User: How can a small helical binder cover a patch of greasy side chains while also satisfying the charged and polar groups around it? The target is a STAS/SEC14 domain-containing protein from Tamlana.

Target sequence: MKFEDSSIYKELNPEKLVLPFGEFYLTDKFIVAEIYDGEHVDWSKIELLLTKIESFYKKNTKLAYISHRINDYSVNPQIWSHWENTFDFIVASAIVIYKSTTLMNASIEKVFANKSLKRCRSLEEGINWVNNLKEFA

Starting minibinder: NISGEEVTEEEQKDLDRRYRKVMKKAKKYDDEELADKVEKKVRKVKKKLLKKYDGKLTPKQEKVFLAQLMLKAIEIALEGMAEHDQ

Modelled complex:
């Protein structure tokens, strides 16, 4: 289920950012990212994304990133460590997983993250975890 | 520098084919159990590969490192699952 079709989407009424490789929803506390099917997520795409996201928020805003993996795509796992060295506004991430292939890929990616990263099996699980992050306290 | 070169288009196609075969085999096992083993093996394989590059990863090595890490970690995890299945 797309985030846009969820009851949570209606309650939050987030700003929607559309890029050539995906659709991104900007809320007060977190970003929901839905990458298009068949994409390869590399540094140039993430740098563009995070630069645009950063410009939407006040300086010093801290956010969580929710990778809502409803489509099949590939990710360079090095991105997790690279973005932590380049951008400091994302304090933790969740990966929401529906398929075994996505789960295997996420398990690899998790090893590259130094900040908190949780594998989740539903959007609600990911959002609840993000809303209770100690990094926001 | 054996692994310092970018992956060619032909090498990428081969790695993609091997990845699909590995994921087909993976369907036979519980995916949460396999994912936990993959995470453990990725940590070991990543450490070995970074030691090979003297703790550094150049931009050129990124694509090779990614392709080798993903494929090798899943292959090793599946071997462990197969041995446990005895």
């Amino acid at each position: 289920m797309k985030f846009e079709d969820s009851s949570i989407y209606k309650e939050l009424n987030p700003e929607k950012l559309v890029l050539p490789f995906g659709e991104f929803y900007l809320t007060d506390k977190f970003i929901v990212a839905e990458i298009y099917d068949g994409e390869h997520v590399d540094w140039s795409k993430i740098e563009l994304l995070l630069t645009k996201i950063e410009s939407f928020y006040k300086k010093n805003t801290k956010l969580a990133y929710i990778s809502h993996r409803i489509n099949d795509y590939s990710v360079n796992p090095q991105i997790w460590s690279h973005w932590e060295n380049t951008f400091d506004f994302i304090v933790a991430s969740a990966i929401v997983i529906y398929k075994s292939t996505t789960l295997m890929n996420a398990s690899i990616e998790k090893v590259f993250a130094n900040k908190s990263l949780k594998r989740c099996r539903s959007l609600e699980e990911g959002i609840n975890w993000v809303n209770n992050l100690k990094e926001f306290a | 520098n054996i692994s310092g070169e970018e992956v060619t288009e032909e090498e990428q196609k081969d790695l993609d084919r091997r990845y699909r075969k590995v994921m087909k085999k993976a369907k036979k096992y519980d995916d949460e159990e396999l994912a936990d083993k993959v995470e453990k093996k990725v940590r070991k394989v990543k450490k070995k590969l970074l030691k090979k590059y003297d703790g550094k990863l150049t931009p050129k090595q990124e694509k090779v490192f990614l392709a080798q890490l993903m494929l090798k970690a899943i292959e090793i995890a599946l071997e462990g699952m197969a041995e446990h299945d005895q």

Advisor: All structures and outcomes here are computed, not measured. In the starting model, the binder's three helices meet a target helix bearing Leu103, Met104, Ile108, Val111 and Phe112, with the target's Lys110, Arg119 and Arg121 alongside. This design is the first incumbent, the running best on which each variant is built.

User: What does D31P+L66I do?

Advisor: The modelled interaction gets weaker. Binder loop residue Asp31 hydrogen-bonds to target Ser100 and pairs with Arg121, which proline's side chain cannot do. Binder Leu66 has no steady contact. The variant has no reliable placement, so its contacts are unknown.

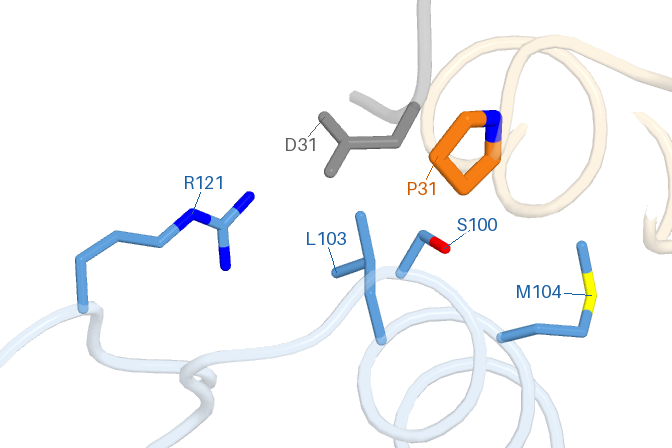
D31P near target Ser100, Leu103 and Arg121, with the old side chain gray, the new one orange and target residues blue. Dashes in these pictures mark polar contacts in a single prediction; some don't hold up in repeat predictions, and the text doesn't count them.

User: And D31W+L34K+E39T+K46M?

Advisor: This is predicted to be very damaging. It removes the acids that pair with target Arg121 and Arg119, puts a charge where binder Leu34 covers target Met104, and alters a contact with target Phe112. Docking is uncertain, and no single change can be blamed.

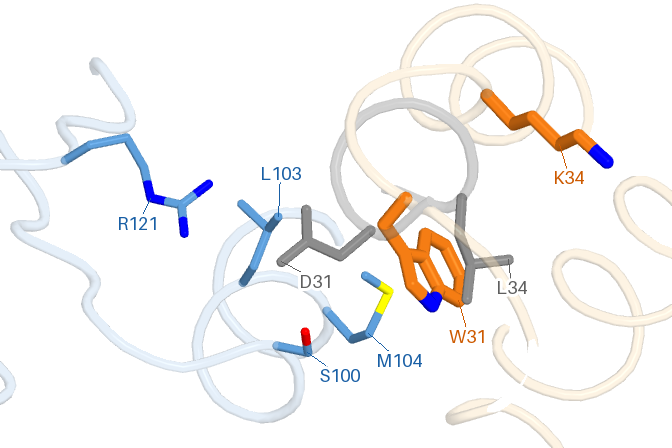
D31W+L34K laid onto the earlier pose, near target Ser100, Met104 and Arg121.

User: What about D31A+L57I?

Advisor: The modelled interaction weakens, with no dependable pose. Binder Leu57 has no steady contact, so losing Asp31's polar links is the likelier cause in this starting arrangement.

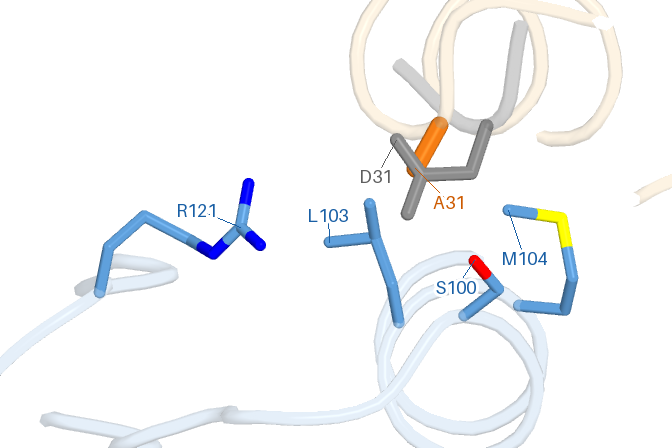
D31A beside target Ser100, Leu103 and Arg121.

User: How does A35E+L69T fare?

Advisor: It is predicted to be severely damaging. Binder Ala35, in the second helix, rests against target Leu103 and Met104, probably a poor place for a longer, charged group. Binder Leu69 only grazes target Phe112. The model finds no convincing fit.

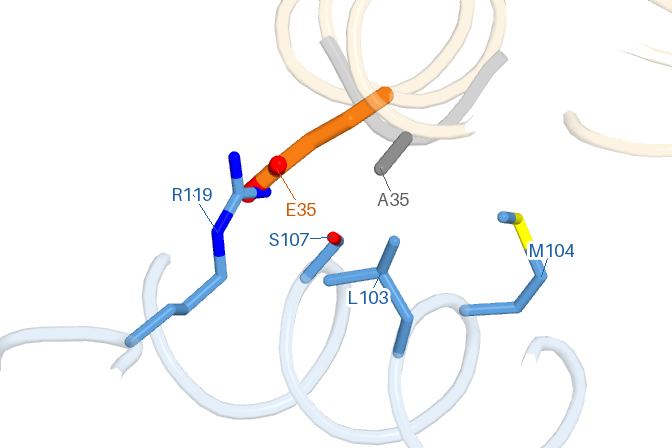
A35E laid onto the earlier pose, near target Leu103 and Met104.

User: And V38E+L69P?

Advisor: The modelled interaction gets weaker, and placement is unresolved. Glutamate replaces a greasy contact with target Ile108, while proline may disrupt the binder's third helix. Either could be responsible.

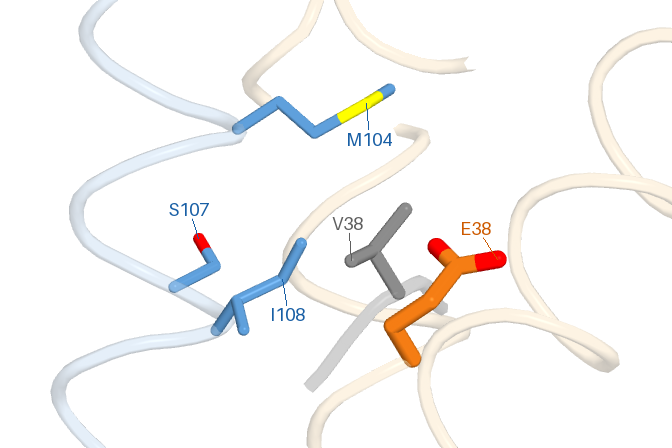
V38E near target Met104, Ser107 and Ile108.

User: What happens with M23A+A35P+E62R+F65W?

Advisor: The modelled interaction becomes much weaker, without a trustworthy pose. Alanine probably cannot reach target Thr101 and Met104 as binder Met23 does, and proline may distort the second helix. The charge beside target Gln78 also reverses, while binder Phe65 has no steady contact to lose.

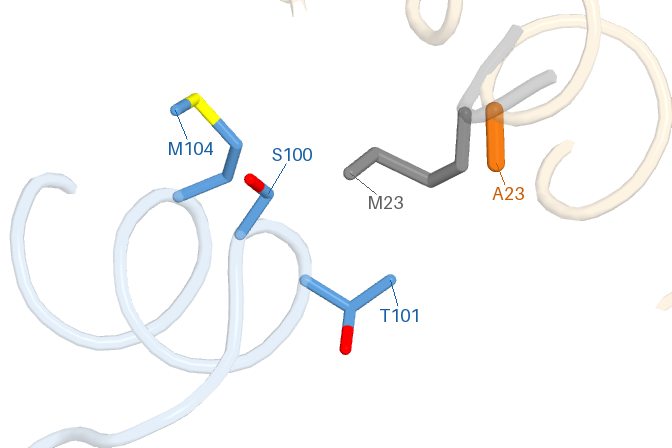
M23A laid onto the earlier pose, near target Thr101 and Met104.

User: What about E39K+L57F+L66I+L69V?

Advisor: It is predicted to be damaging. Binder Glu39 lies against target Lys110 and pairs with Arg119, so lysine may be repelled. The three replaced leucines have little or no target contact, but the docking is too uncertain to clear them.

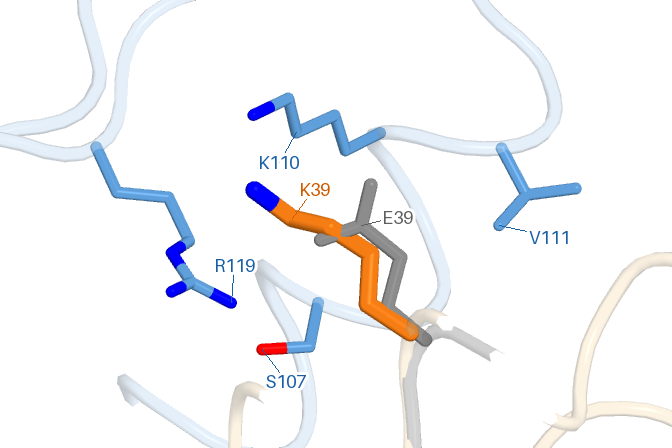
E39K laid onto the earlier pose, near target Lys110 and Arg119.

User: And E39W+L69F?

Advisor: The modelled interaction weakens sharply. The salt bridge to target Arg119 is no longer possible, and the aromatic rings may crowd the interface. With no settled pose, that remains an inference.

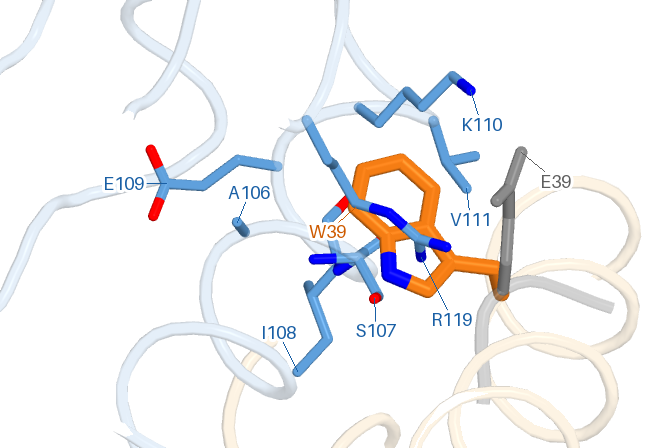
E39W laid onto the earlier pose, near target Ser107, Lys110, Val111 and Arg119.

User: How about A35P+E62R+F65Y+I74K?

Advisor: The prediction is heavily damaging, with no credible placement. Besides repeating the helix proline and the charge reversal, it puts lysine where binder Ile74 meets target Ile108, possibly burying a charge.

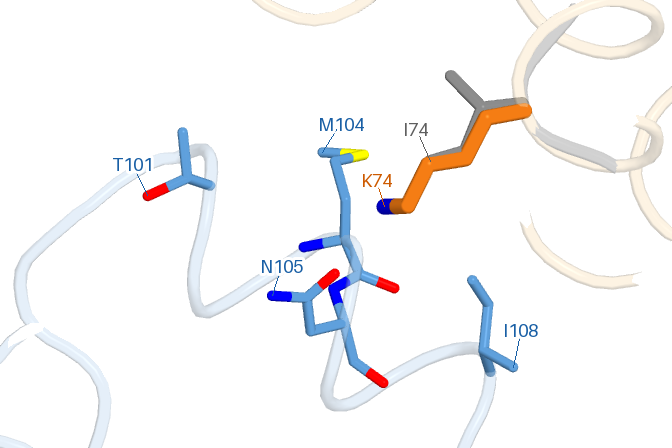
I74K laid onto the earlier pose, near target Met104, Asn105 and Ile108.

User: What does D31H+A35T+L57N+M70S do?

Advisor: The modelled interaction is far weaker. The loop acid goes, a branched side chain faces target Leu103 and Met104, and serine replaces binder Met70 against target Ile108. The pose is unreliable, and these effects cannot be separated.

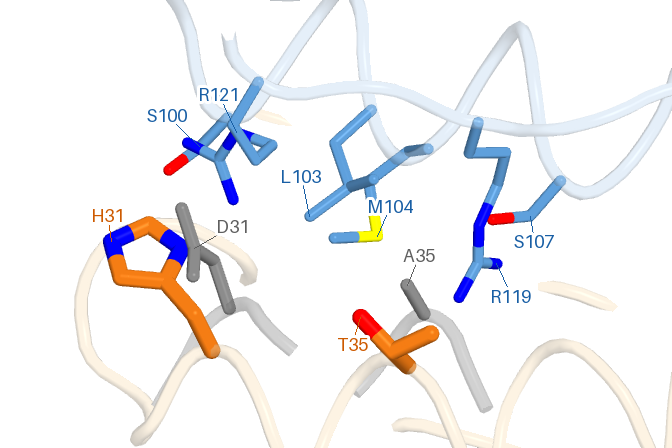
D31H+A35T laid onto the earlier pose, near target Ser100, Leu103, Met104 and Arg121.

User: And E32D+A35E?

Advisor: This is predicted to be strongly damaging, again without a clear docking. Aspartate keeps the charge that binder Glu32 offers target Arg119 and Arg121, but has less reach. Both variants containing A35E fare badly, casting suspicion on that change.

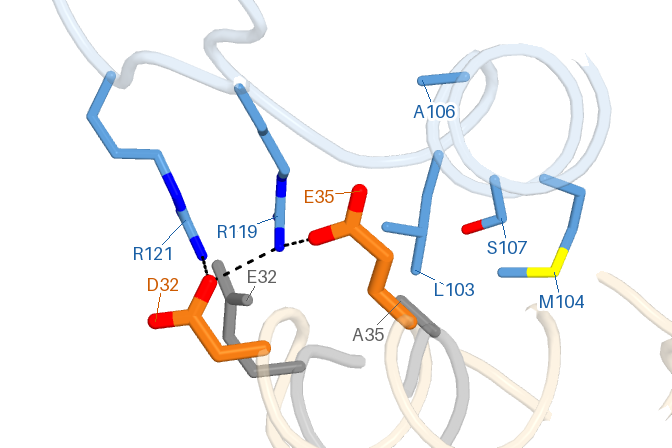
E32D+A35E near target Leu103, Met104, Arg119 and Arg121.

User: What about D16N+L78E?

Advisor: The modelled interaction gets much stronger, and this variant becomes the incumbent. Neither original residue has a steady target contact. Now Asn16, in the binder's first helix, hydrogen-bonds to target Asn76, plausibly because an amide can donate as well as accept. Binder Glu78 still makes no steady contact, though it may act indirectly.

The pose also shifts. Binder Tyr19 settles against target Pro77 and Ile108, and binder Arg20 against target His40. Binder Asp31 leaves target Ser100, and binder Met23 leaves target Thr101. Neither change can take sole credit.

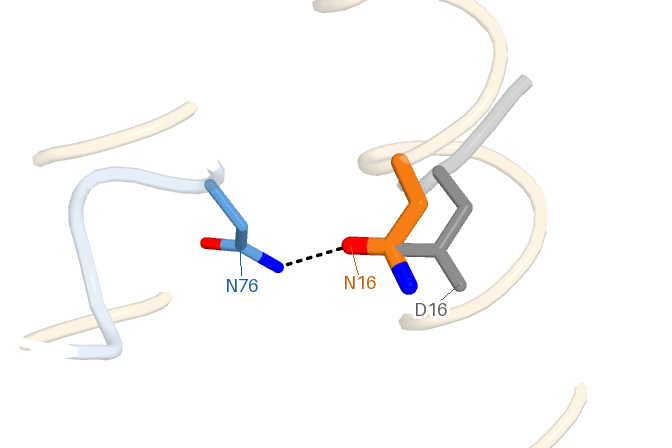
D16N beside target Asn76, with the old binder laid onto the new pose.

User: On that incumbent, what does Q12R+E39V+E62Q+L66M do?

Advisor: The modelled interaction gets weaker. In the shifted pose, binder Glu39 pairs with target Lys110, and binder Glu62 hydrogen-bonds to target Ser81 and Asn85. Valine loses the pairing, and glutamine keeps only Ser81. Binder Met66 retains leucine's partners, while Arg12 makes no steady contact. The binder's salt bridges to target Arg119 and Val38's contact with target Ile108 also vanish, so the cost may be cumulative.

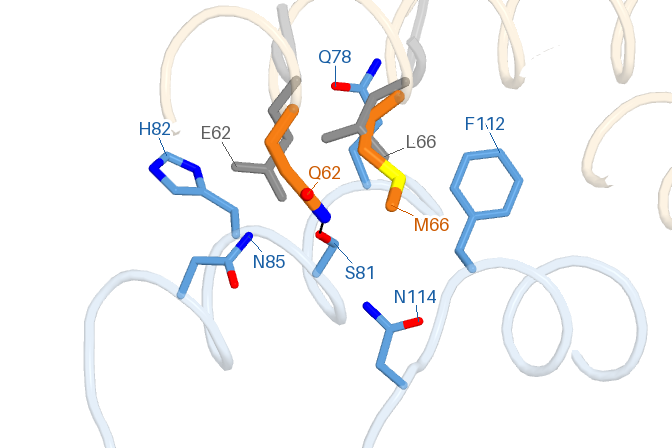
E62Q+L66M near target Gln78, Ser81, Asn85 and Phe112.

User: And K27A+D31S?

Advisor: It is predicted to be tolerated, leaving the incumbent in place. Binder position 27 trades contact with target Asp72 for Thr101. Binder Asp31 now only brushes target Leu103, as does serine, suggesting that the acid matters little in this pose.

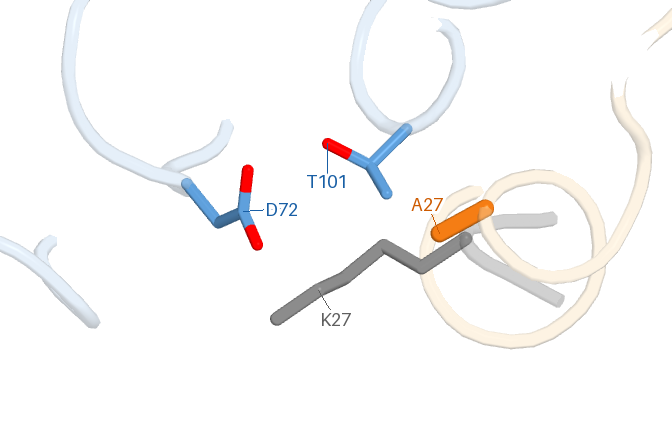
K27A near target Asp72 and Thr101.

User: What about E32K+L34Y+V38L+E39L?

Advisor: The modelled interaction is essentially unchanged, so the incumbent stays. Salt bridges to target Arg119, Arg121 and Lys110 disappear, as do binder Tyr19's hydrogen bond and Met23's contact with target Met104. However, binder Tyr34 and Leu38 preserve the greasy contacts, and Leu39 reaches target Val111. Binder Arg20 and Lys27 gain polar links to target His40 and Asp72, respectively, which may compensate.

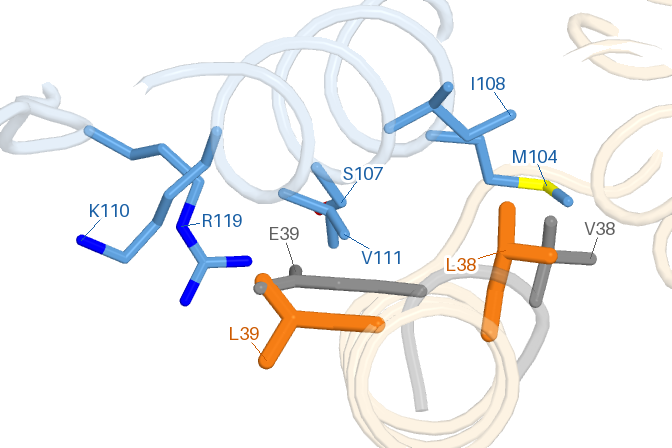
V38L+E39L near target Met104, Ile108, Lys110 and Val111.

User: How does M23S+E32Y+A35W+A77K fare?

Advisor: It is predicted to be damaging. Binder Met23 spans target Met104, Asn105 and Ile108, whereas serine scarcely reaches Asn105. Tyrosine cannot keep Glu32's salt bridges, tryptophan moves position 35's contact from target Leu103 to Met104, and lysine lies against target Ile108. Binder Leu34 loses its packing and Tyr19 its hydrogen bond. Poorer cover of the greasy patch may outweigh new polar contacts elsewhere.

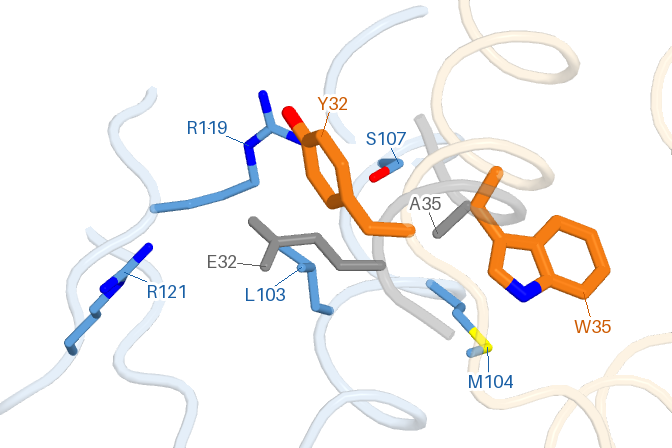
E32Y+A35W near target Leu103, Met104, Arg119 and Arg121.

User: And V42L+K56P?

Advisor: The pair is predicted to be tolerated, without displacing the incumbent. Leucine keeps binder Val42's contact with target Val111 and extends to Ile108, while loop position 56 has no steady contact either way. Binder Gln12 and the Leu66 backbone gain hydrogen bonds to target Gln78. The contacts do not explain why these additions bring no gain.

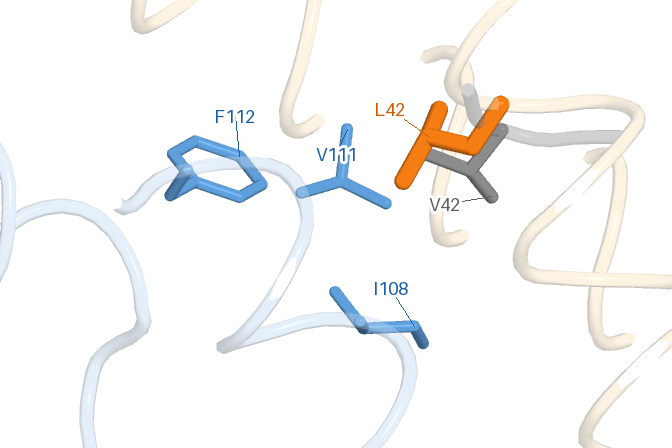
V42L near target Ile108, Val111 and Phe112.

User: What does D30G+V42L+L49I+M70L do?

Advisor: It is predicted to be advantageous and becomes the incumbent. Binder Leu70 keeps methionine's contacts with target Pro77 and Gln78 and adds Phe112. Binder Gly30 hardly meets the target, Ile49 has no steady contact, and links to target Asp72 and from binder Asp36 to target Arg119 are lost. Leu42's extra reach and the Gln78 hydrogen bonds also appear in the preceding, neutral variant. That makes M70L a plausible contributor, although no variant isolates it.

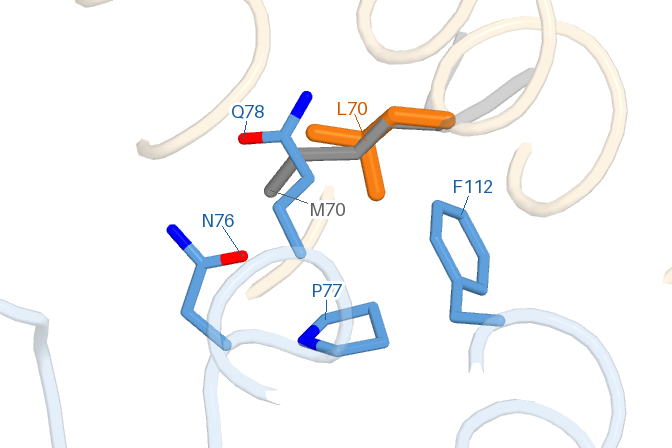
M70L near target Pro77, Gln78 and Phe112.

User: Which design is best overall, and what does this target want?

Advisor: The best carries D16N+L78E and D30G+V42L+L49I+M70L. Its modelled interaction is much stronger than the start's, and its interface is confidently predicted.

Final sequence: NISGEEVTEEEQKDLNRRYRKVMKKAKKYGDEELADKVEKKLRKVKKKILKKYDGKLTPKQEKVFLAQLLLKAIEIAEEGMAEHDQ

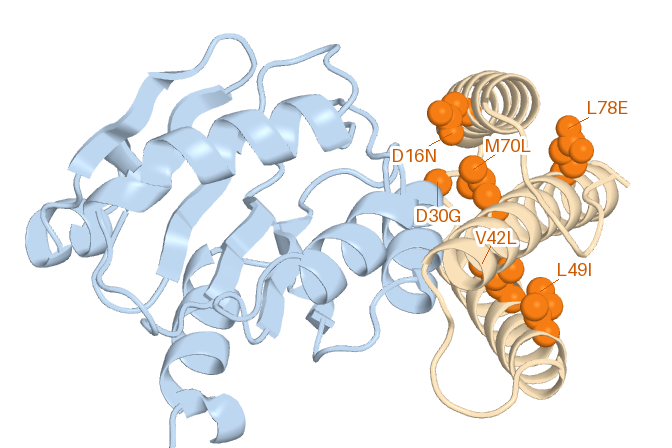
The final complex, with the target pale blue, the binder pale orange and side chains that differ from the start as orange spheres.

The predictions favor continuous nonpolar cover. Binder Met23, Leu34, Val38 and Leu42 cover target Met104, Ile108 and Val111, while binder Leu66, Leu69 and Leu70 gather around target Phe112. Binder Tyr19 supplies a ring against target Pro77 and Ile108, plus a hydrogen bond to Asn105.

At the rim, they favor hydrogen-bonding partners: binder Asn16 for target Asn76, binder Glu62 for target Ser81 and Asn85, and binder Arg43 and Lys46 for the target backbone at Lys110 and Val111. Binder Glu32 and Glu39 complement the target's basic residues, but appear replaceable when other contacts compensate.

Although the evidence comes from combined changes, the predictions favor keeping binder Ala35 small. They disfavor new charges against the greasy patch, prolines within the contacting helices, and shrinking binder positions 23 or 70.